Designing a Minibinder for Mini-ribonuclease 3

The binder covers a mostly helical surface of Mini-ribonuclease 3 from Eubacteriales, where aromatic and nonpolar side chains lie among polar and charged ones. All structures and binding effects described here are computed, and none is measured.

Target sequence: MTETEISSLSVLSLAHIGDGVYELLVRTHLVSSGISRVDRLHKESIAIVNASAQAKAAYAIMDKLSEHELAVYKRGRNARVNSVPKNTNPACYHAATGLETLFGWLWLREETDRVKQLFTIILETL

Starting design, a minibinder of 64 residues: SLADKREALRLFEKAKREVKQYEFEDVEEIAAYMEFKRENAPKRYQPYFLADFQEYIAELKAAQ

Computed backbone of the complex, before any changes:
């Protein structure tokens, strides 16, 4: 996509893409780590992709972000949402949305090396 | 010890500056960030950090 097309996307569209990107990174990591049972892969994936875990991941990388990357994260974090899922801490949900917005934005810009670099930092904090 | 209390305070004050830098405004967001910083601090500092953190959150809620 062009820079202009990406800049016109809503936060929710960016976060939608980032949700998929982050899930793929987590699943790739778990398979690469040697987990072969599908029930265990599923359980371990949920433990990493849930809103609380994503909030901690966001906090772990904030000081590694460029000014522009931080602005994108803040757009996602501060976006108004129709609802927060039941039994989810709203602050964690907003931080998770910020993280997904950033990863979606980086992915659509084809910044795959940067996506992997940030994910590596996140893995070090697990 | 007094040295541990001083170092924990320094880490806590640094975290407060980060809250301003990152423009957290919601007390619940600030609390989530501070809890993350507490959990990742060396264990000997965590009780002192927790005390300062709880006082800070109470002050923010009183100001709402």
């Amino acid at each position: 996509m062009t820079e202009t097309e990406i800049s016109s996307l809503s936060v929710l569209s960016l976060a939608h893409i980032g949700d998929g990107v982050y899930e793929l990174l987590v699943r790739t990591h778990l398979v690469s780590s040697g987990i072969s049972r599908v029930d265990r892969l599923h359980k371990e994936s949920i433990a990493i992709v849930n809103a609380s875990a994503q909030a901690k991941a966001a906090y772990a990388i904030m000081d590694k972000l460029s000014e522009h990357e931080l602005a994108v994260y803040k757009r996602g974090r501060n976006a108004r949402v129709n609802s927060v899922p039941k039994n989810t801490n709203p602050a964690c949900y907003h931080a998770a949305t910020g993280l997904e917005t950033l990863f979606g934005w980086l992915w659509l810009r084809e910044e795959t090396d940067r996506v992997k670099q940030l994910f590596t930092i996140i893995l070090e904090t697990l | 010890s007094l040295a541990d209390k001083r170092e924990a305070l320094r880490l806590f004050e640094k975290a407060k500056r980060e809250v301003k830098q990152y423009e957290f405004e919601d007390v619940e967001e600030i609390a989530a960030y501070m809890e993350f910083k507490r959990e990742n601090a060396p264990k000997r500092y965590q009780p002192y950090f927790l005390a300062d953190f709880q006082e800070y959150i109470a002050e923010l809620k009183a100001a709402q």

Initially, binder Y22 in helix 1 rests on target M62 and L70, the following loop reaches target K74 and R77, and helix 2 lies across target K56, Y59, A60 and A91. Every change is to the binder, and each trial is compared with the current lead, the best design so far.

Trial 1. Problem: Does E23→N/E29→L improve or worsen binding to the target? Solution: It worsens predicted binding. In the current lead, loop residue E23 forms a salt bridge with target K74, and E29 in helix 2 rests against target A91. The variant cannot be placed reliably, so its contacts are unknown. Removing acids near basic target residues may be costly, but neither change is tested alone.

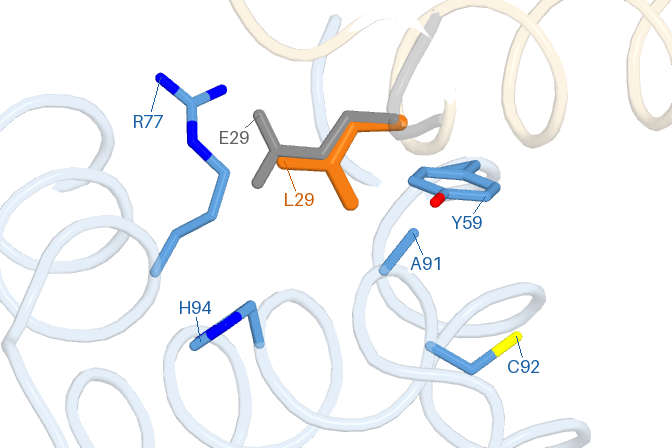
E29→L laid onto the earlier pose near target Y59, R77, A91 and H94, with the old side chain gray, the new one orange and target residues blue. These views use one predicted model apiece and draw its polar contacts as dashes; the description keeps to bonds found in a majority of the models.

Trial 2. Problem: Would E23→Q/E29→Y be a step backward for this binder? Solution: Yes, computed binding worsens, and no dependable pose emerges. Glutamine keeps glutamate's length but lacks the charge that pairs with target K74, while tyrosine puts a bulky ring where E29 meets target A91. Either could contribute.

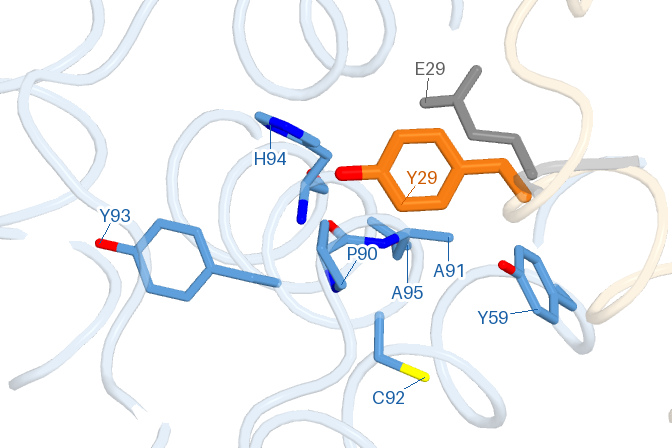
E29→Y overlaid on the earlier pose, beside target Y59, A91, C92 and H94.

Trial 3. Problem: If the binder carried Y22→F/F53→K, would its binding get stronger? Solution: No, it is predicted to stay about the same. Like the tyrosine, F22 lies against target M62 and L70 and makes a backbone hydrogen bond to target R77, suggesting that the hydroxyl matters little. It also touches target D63. Position 53, in helix 3, has no lasting target contact in either form. Elsewhere, binder E29 trades target A91 for a salt bridge with target R77, binder F24 leaves target Y59, and binder E18 nears the like charge of target D63. These shifts may offset one another, and the starting design stays.

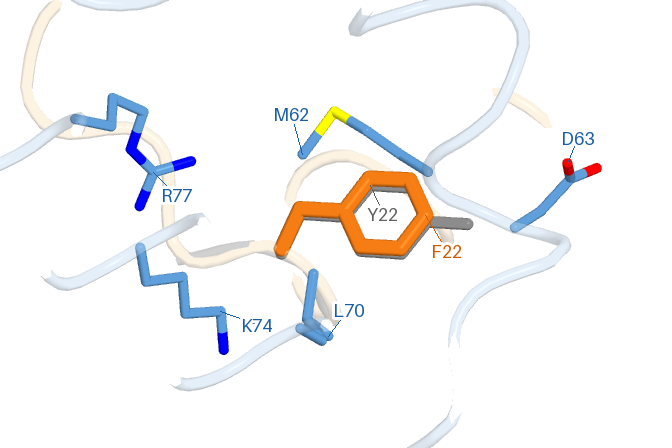
Y22→F among target M62, D63, L70, K74 and R77.

Trial 4. Problem: Can you tell whether E29→W improves or worsens binding? Solution: It worsens modelled binding. Where glutamate rests on target A91, tryptophan leaves the binder's placement uncertain. Its large, uncharged ring probably fits this spot poorly.

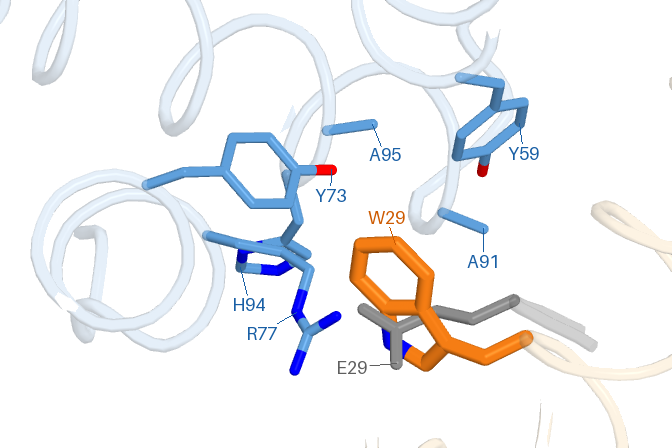
E29→W with target Y59, Y73, R77, A91 and H94.

Trial 5. Problem: Would F36→L set this binder back? Solution: Yes, predicted binding worsens. F36, in helix 2, lies across target K56, Y59 and A60, whereas the leucine variant has no trustworthy pose. Leucine is also hydrophobic, so this patch may need the breadth of an aromatic ring.

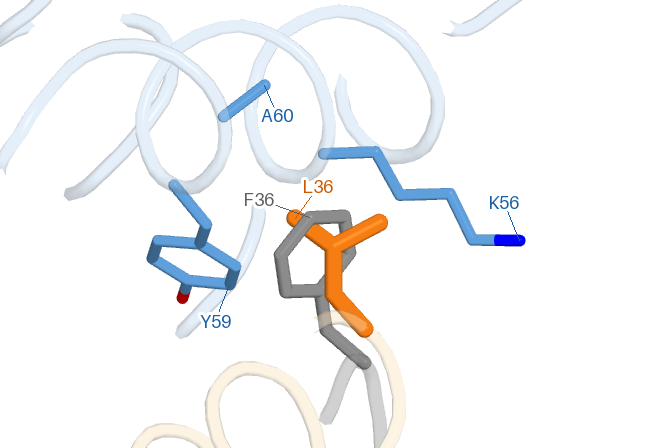
F36→L beside target K56, Y59 and A60.

Trial 6. Problem: With E29→D, would binding get stronger? Solution: Yes, it is predicted to get much stronger. Aspartate keeps the contact with target A91 and adds a salt bridge to target R80 and a hydrogen bond to target H94. Binder D26 also pairs with target R80, and binder Y33 gains target M62. Shortening the side chain by one carbon apparently puts the same charge where these partners can use it. This variant becomes the current lead.

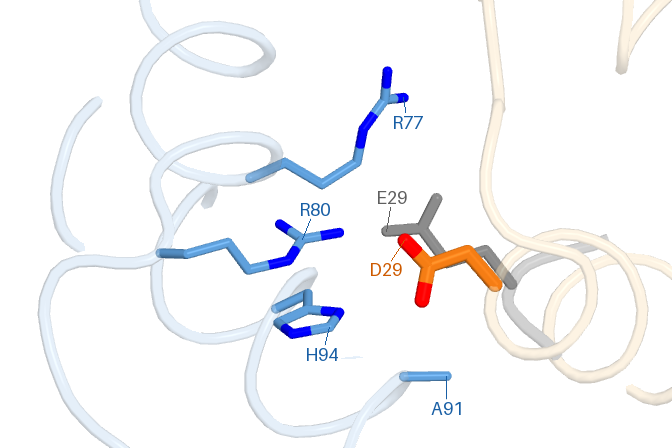
E29→D with target R77, R80, A91 and H94.

Trial 7. Problem: Does F24→W/D29→S help or harm binding? Solution: It greatly harms computed binding. In the loop, W24 keeps phenylalanine's contacts with target Y59, M62 and R77. S29, however, only grazes target A91 and loses the bonds to target R80 and H94. Binder D26 also parts from target R80, and binder Y33 from target M62. The missing carboxylate is a plausible cause, though tryptophan may share the blame.

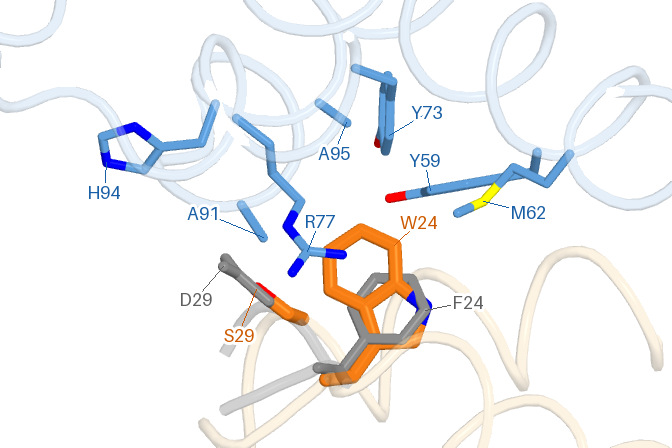
F24→W/D29→S among target Y59, M62, R77, A91 and H94.

Trial 8. Problem: Would F24→M be a step backward? Solution: Yes, predicted binding worsens sharply. Phenylalanine spans target Y59, M62 and R77, but methionine reaches only M62. Binder D26 and D29 lose their salt bridges to target R80, and binder Y33 slips off target M62. The rigid ring may therefore brace the loop and its neighbours as well as cover the target.

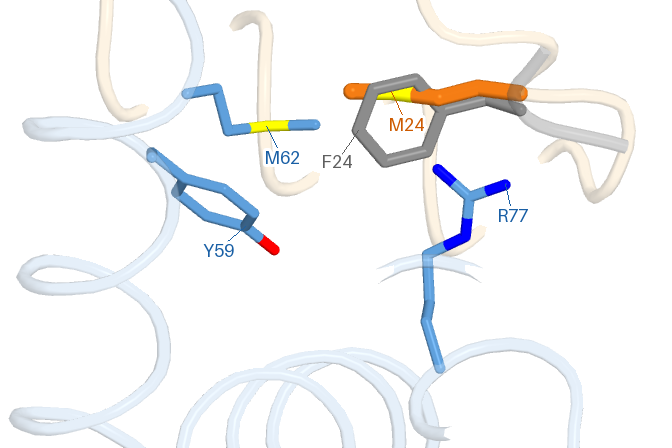
F24→M beside target Y59, M62 and R77.

Trial 9. Problem: If the binder carried Y22→E/F24→W, would it bind more tightly? Solution: No, it is expected to bind far more weakly. The original rings cover target Y59, M62, L70 and R77, while the variant has no convincing placement. A charge beside nonpolar target M62 and L70 is probably unfavorable, although its effect cannot be separated from that of the larger ring at 24.

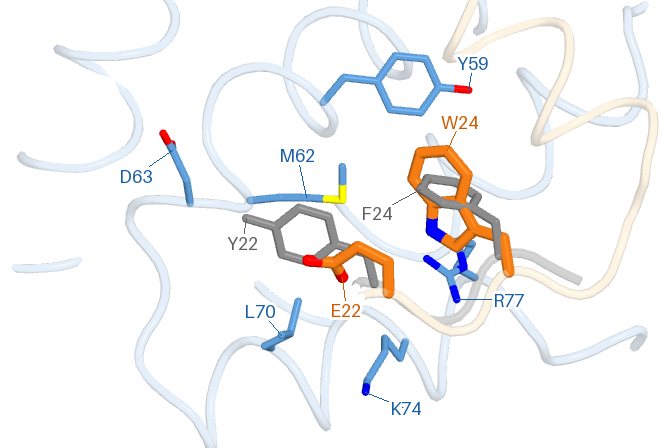
Y22→E/F24→W laid onto the earlier pose, near target Y59, M62, L70 and R77.

Trial 10. Problem: Does A32→M improve or worsen binding? Solution: Neither; the prediction looks neutral. A32, in helix 2, only brushes target Y59 and A91, whereas methionine settles against both and against target C92. The cost of ordering a flexible side chain may cancel the added packing. The change is not kept.

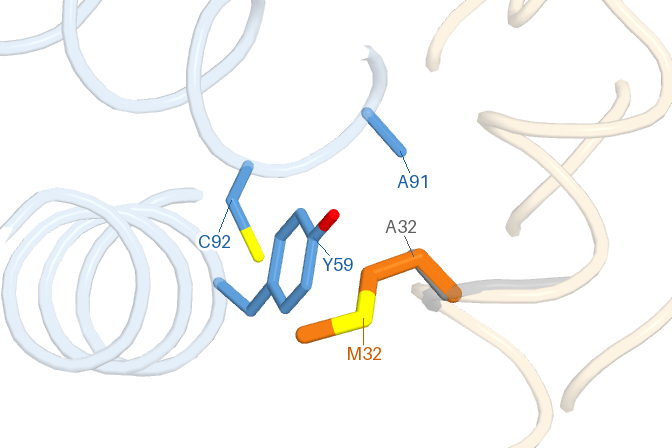
A32→M with target Y59, A91 and C92.

Trial 11. Problem: Would F36→W/R38→Y be a step backward? Solution: No, it is a predicted step forward. W36 covers target K56, Y59 and A60 just as phenylalanine does, and position 38, also in helix 2, makes no persistent target contact before or after. A broader ring might cover the patch more fully, but the unchanged contacts do not show which change helps. Both enter the current lead.

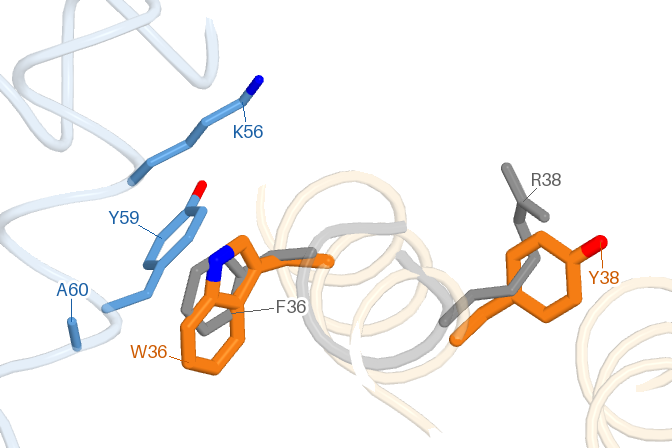
F36→W/R38→Y with target K56, Y59 and A60.

Trial 12. Problem: Would binding get stronger with E25→R? Solution: No, modelled binding weakens instead. This loop residue only skims target N78 in either form, so the contacts do not explain the result. One possibility is that positive charge is unwelcome near target K74, R77 and R80.

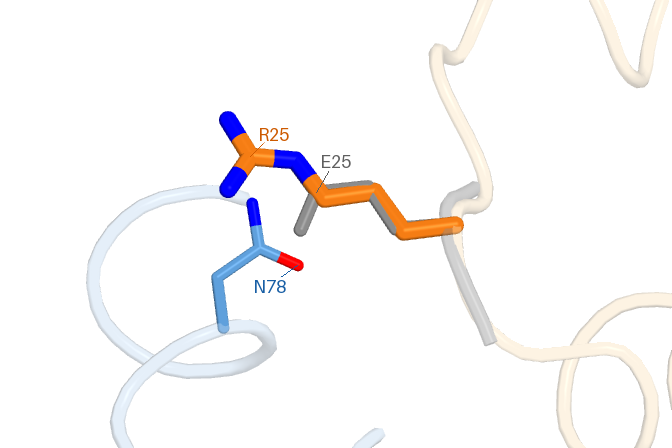
E25→R beside target N78.

Trial 13. Problem: Can you tell whether A32→L/A41→L improves or worsens binding? Solution: It improves predicted binding. L32 turns alanine's light touch on target Y59 and A91 into firm packing and adds target C92. Loop position 41 has no consistent target contact either way. Methionine at 32 reaches the same residues without benefit, so the gain may reflect leucine's lower flexibility, an indirect effect of L41, or both. The pair is carried forward.

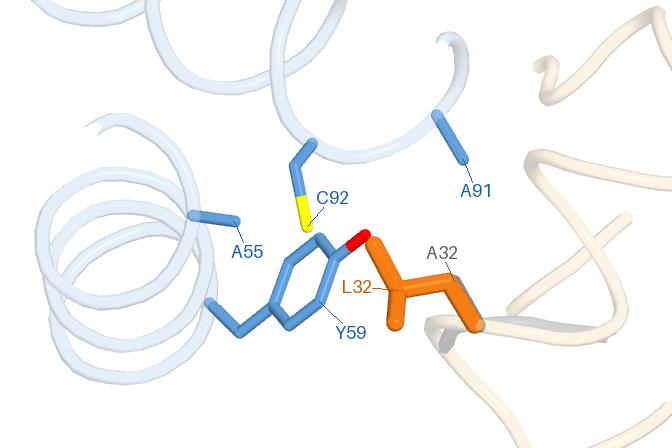
A32→L among target A55, Y59, A91 and C92.

Trial 14. Problem: Would E23→K/D29→L set the binder back? Solution: Yes, computed binding becomes far worse. In the current lead, E23 pairs with target K74, and D29 bonds to target R80 and H94. No reliable pose is found for the variant. Lysine may repel target K74, and leucine can make neither of aspartate's polar bonds.

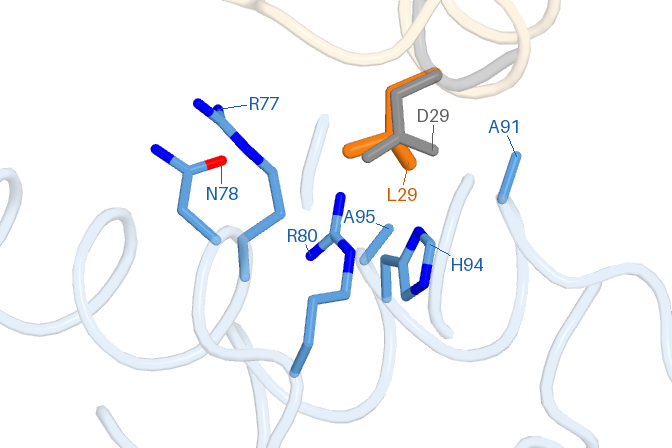
D29→L overlaid on the earlier pose, near target R77, R80, A91 and H94.

Trial 15. Problem: If the binder carried D29→N, would binding strengthen? Solution: No, it is predicted to weaken greatly. Asparagine still rests on target A91 but loses target R80 and H94. Binder D26 also loses its salt bridge to target R80, and packing lapses between binder E23 and target K74 and between binder F24 and target R77. Because asparagine nearly matches aspartate in size, the negative charge appears crucial.

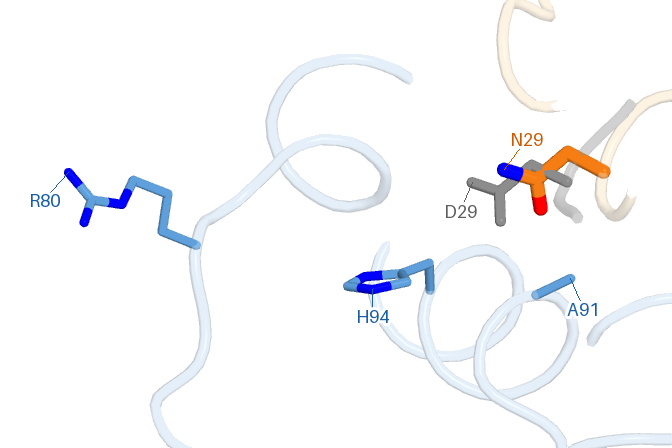
D29→N with target R80, A91 and H94.

Trial 16. Problem: Does D29→F improve or worsen binding? Solution: It severely worsens modelled binding and leaves the pose uncertain. Phenylalanine cannot reproduce aspartate's bonds to target R80 and H94, and its ring may crowd the space beside target A91.

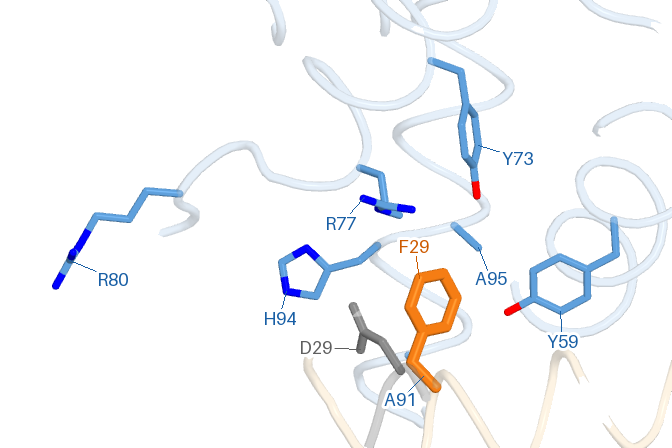
D29→F among target Y59, R77, R80, A91 and H94.

Trial 17. Problem: Would E23→R/E25→D be a step backward? Solution: Yes, a large one in the prediction. E23 pairs with target K74 and E25 leans on target N78, but their replacements cannot be located with confidence. The change at 25 preserves charge, so the reversal at 23 seems the likelier cause, though it is not isolated.

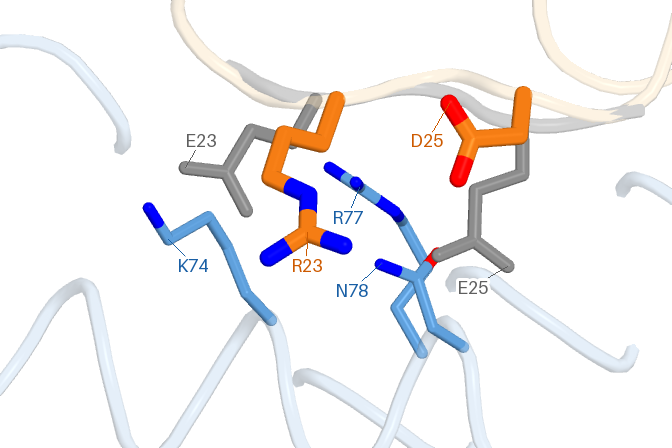
E23→R/E25→D laid onto the earlier pose, beside target K74, R77 and N78.

Trial 18. Problem: With Y22→F/Y33→F, would binding get stronger? Solution: No, it is expected to weaken. F22 keeps tyrosine's contacts with target M62, L70 and R77 and adds target D63, while F33, in helix 2, still lies against target Y59 and M62. These contacts do not account for the decline. Y22→F is part of a neutral pair in trial 3, which casts suspicion on Y33→F without proving it responsible.

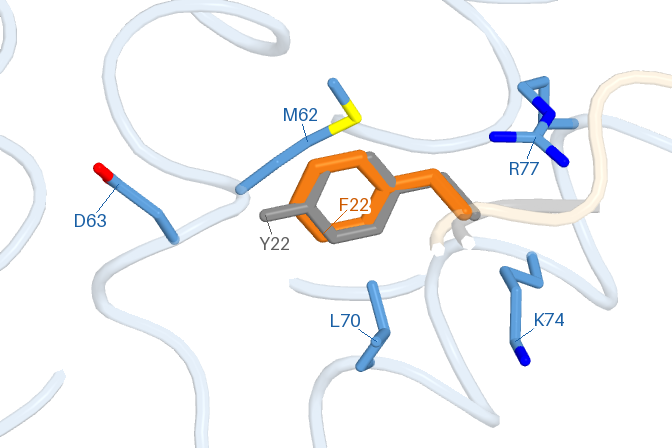
Y22→F with target M62, D63, L70, K74 and R77.

Trial 19. Problem: Does Y22→E/D29→T help or harm binding? Solution: It greatly harms predicted binding, and the binder's position becomes unclear. Glutamate replaces the ring lying on target M62 and L70 with a charge, while threonine lacks the charge that pairs with target R80. Both changes may contribute.

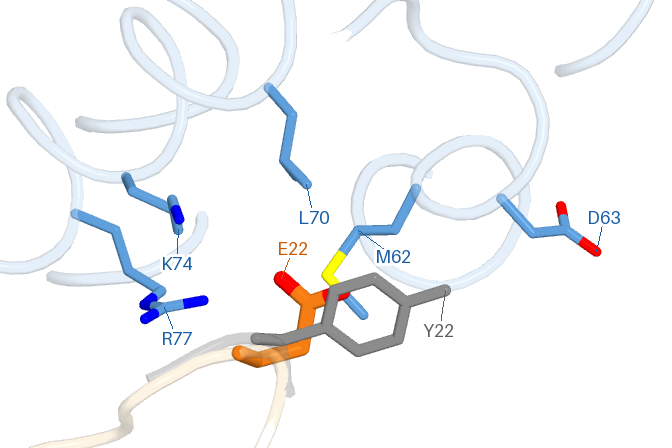
Y22→E overlaid on the earlier pose, near target M62, D63, L70 and R77.

The best design overall comes from trial 13 and carries E29→D/A32→L/F36→W/R38→Y/A41→L. Its predicted binding is far better than that of the starting design, and its interface is modelled with confidence.

Final sequence: SLADKREALRLFEKAKREVKQYEFEDVEDIALYMEWKYENLPKRYQPYFLADFQEYIAELKAAQ

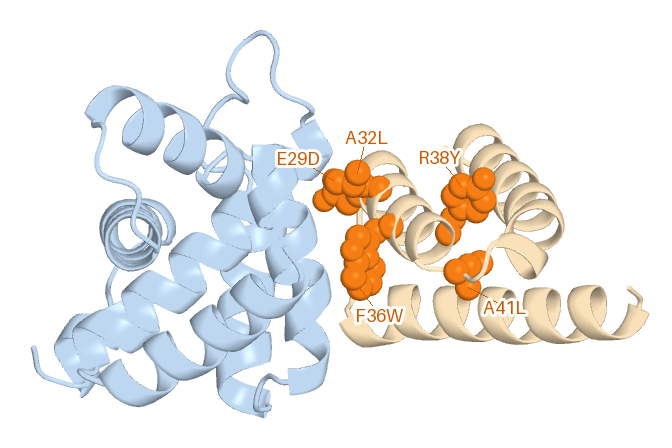
The whole final complex, with the target pale blue, the binder pale orange and the side chains that differ from the start as orange spheres.

Against this target, the predictions favor aspartate at binder position 29 most clearly. It reaches target R80 and H94, and seems to need both its short length and its charge. They also favor an acidic binder loop, with E23 at target K74, E25 at target N78 and D26 at target R80, although D26 itself is never varied.

Alongside these charges, the predictions favor binder rings: Y22 on target M62 and L70, F24 and Y33 on target Y59 and M62, and a broad aromatic at 36 across target K56, Y59 and A60. Binder L32 fills the space by target Y59, A91 and C92. Both L32 and W36 arrive with partner changes, so their individual benefits remain uncertain.

The choices to avoid in the binder, by these predictions, are uncharged or longer side chains at 29, positive charge at 25, methionine at 24 and leucine at 36. Paired changes also argue against losing the acid at 23, placing an acid at 22 and, more tentatively, removing the hydroxyl at 33.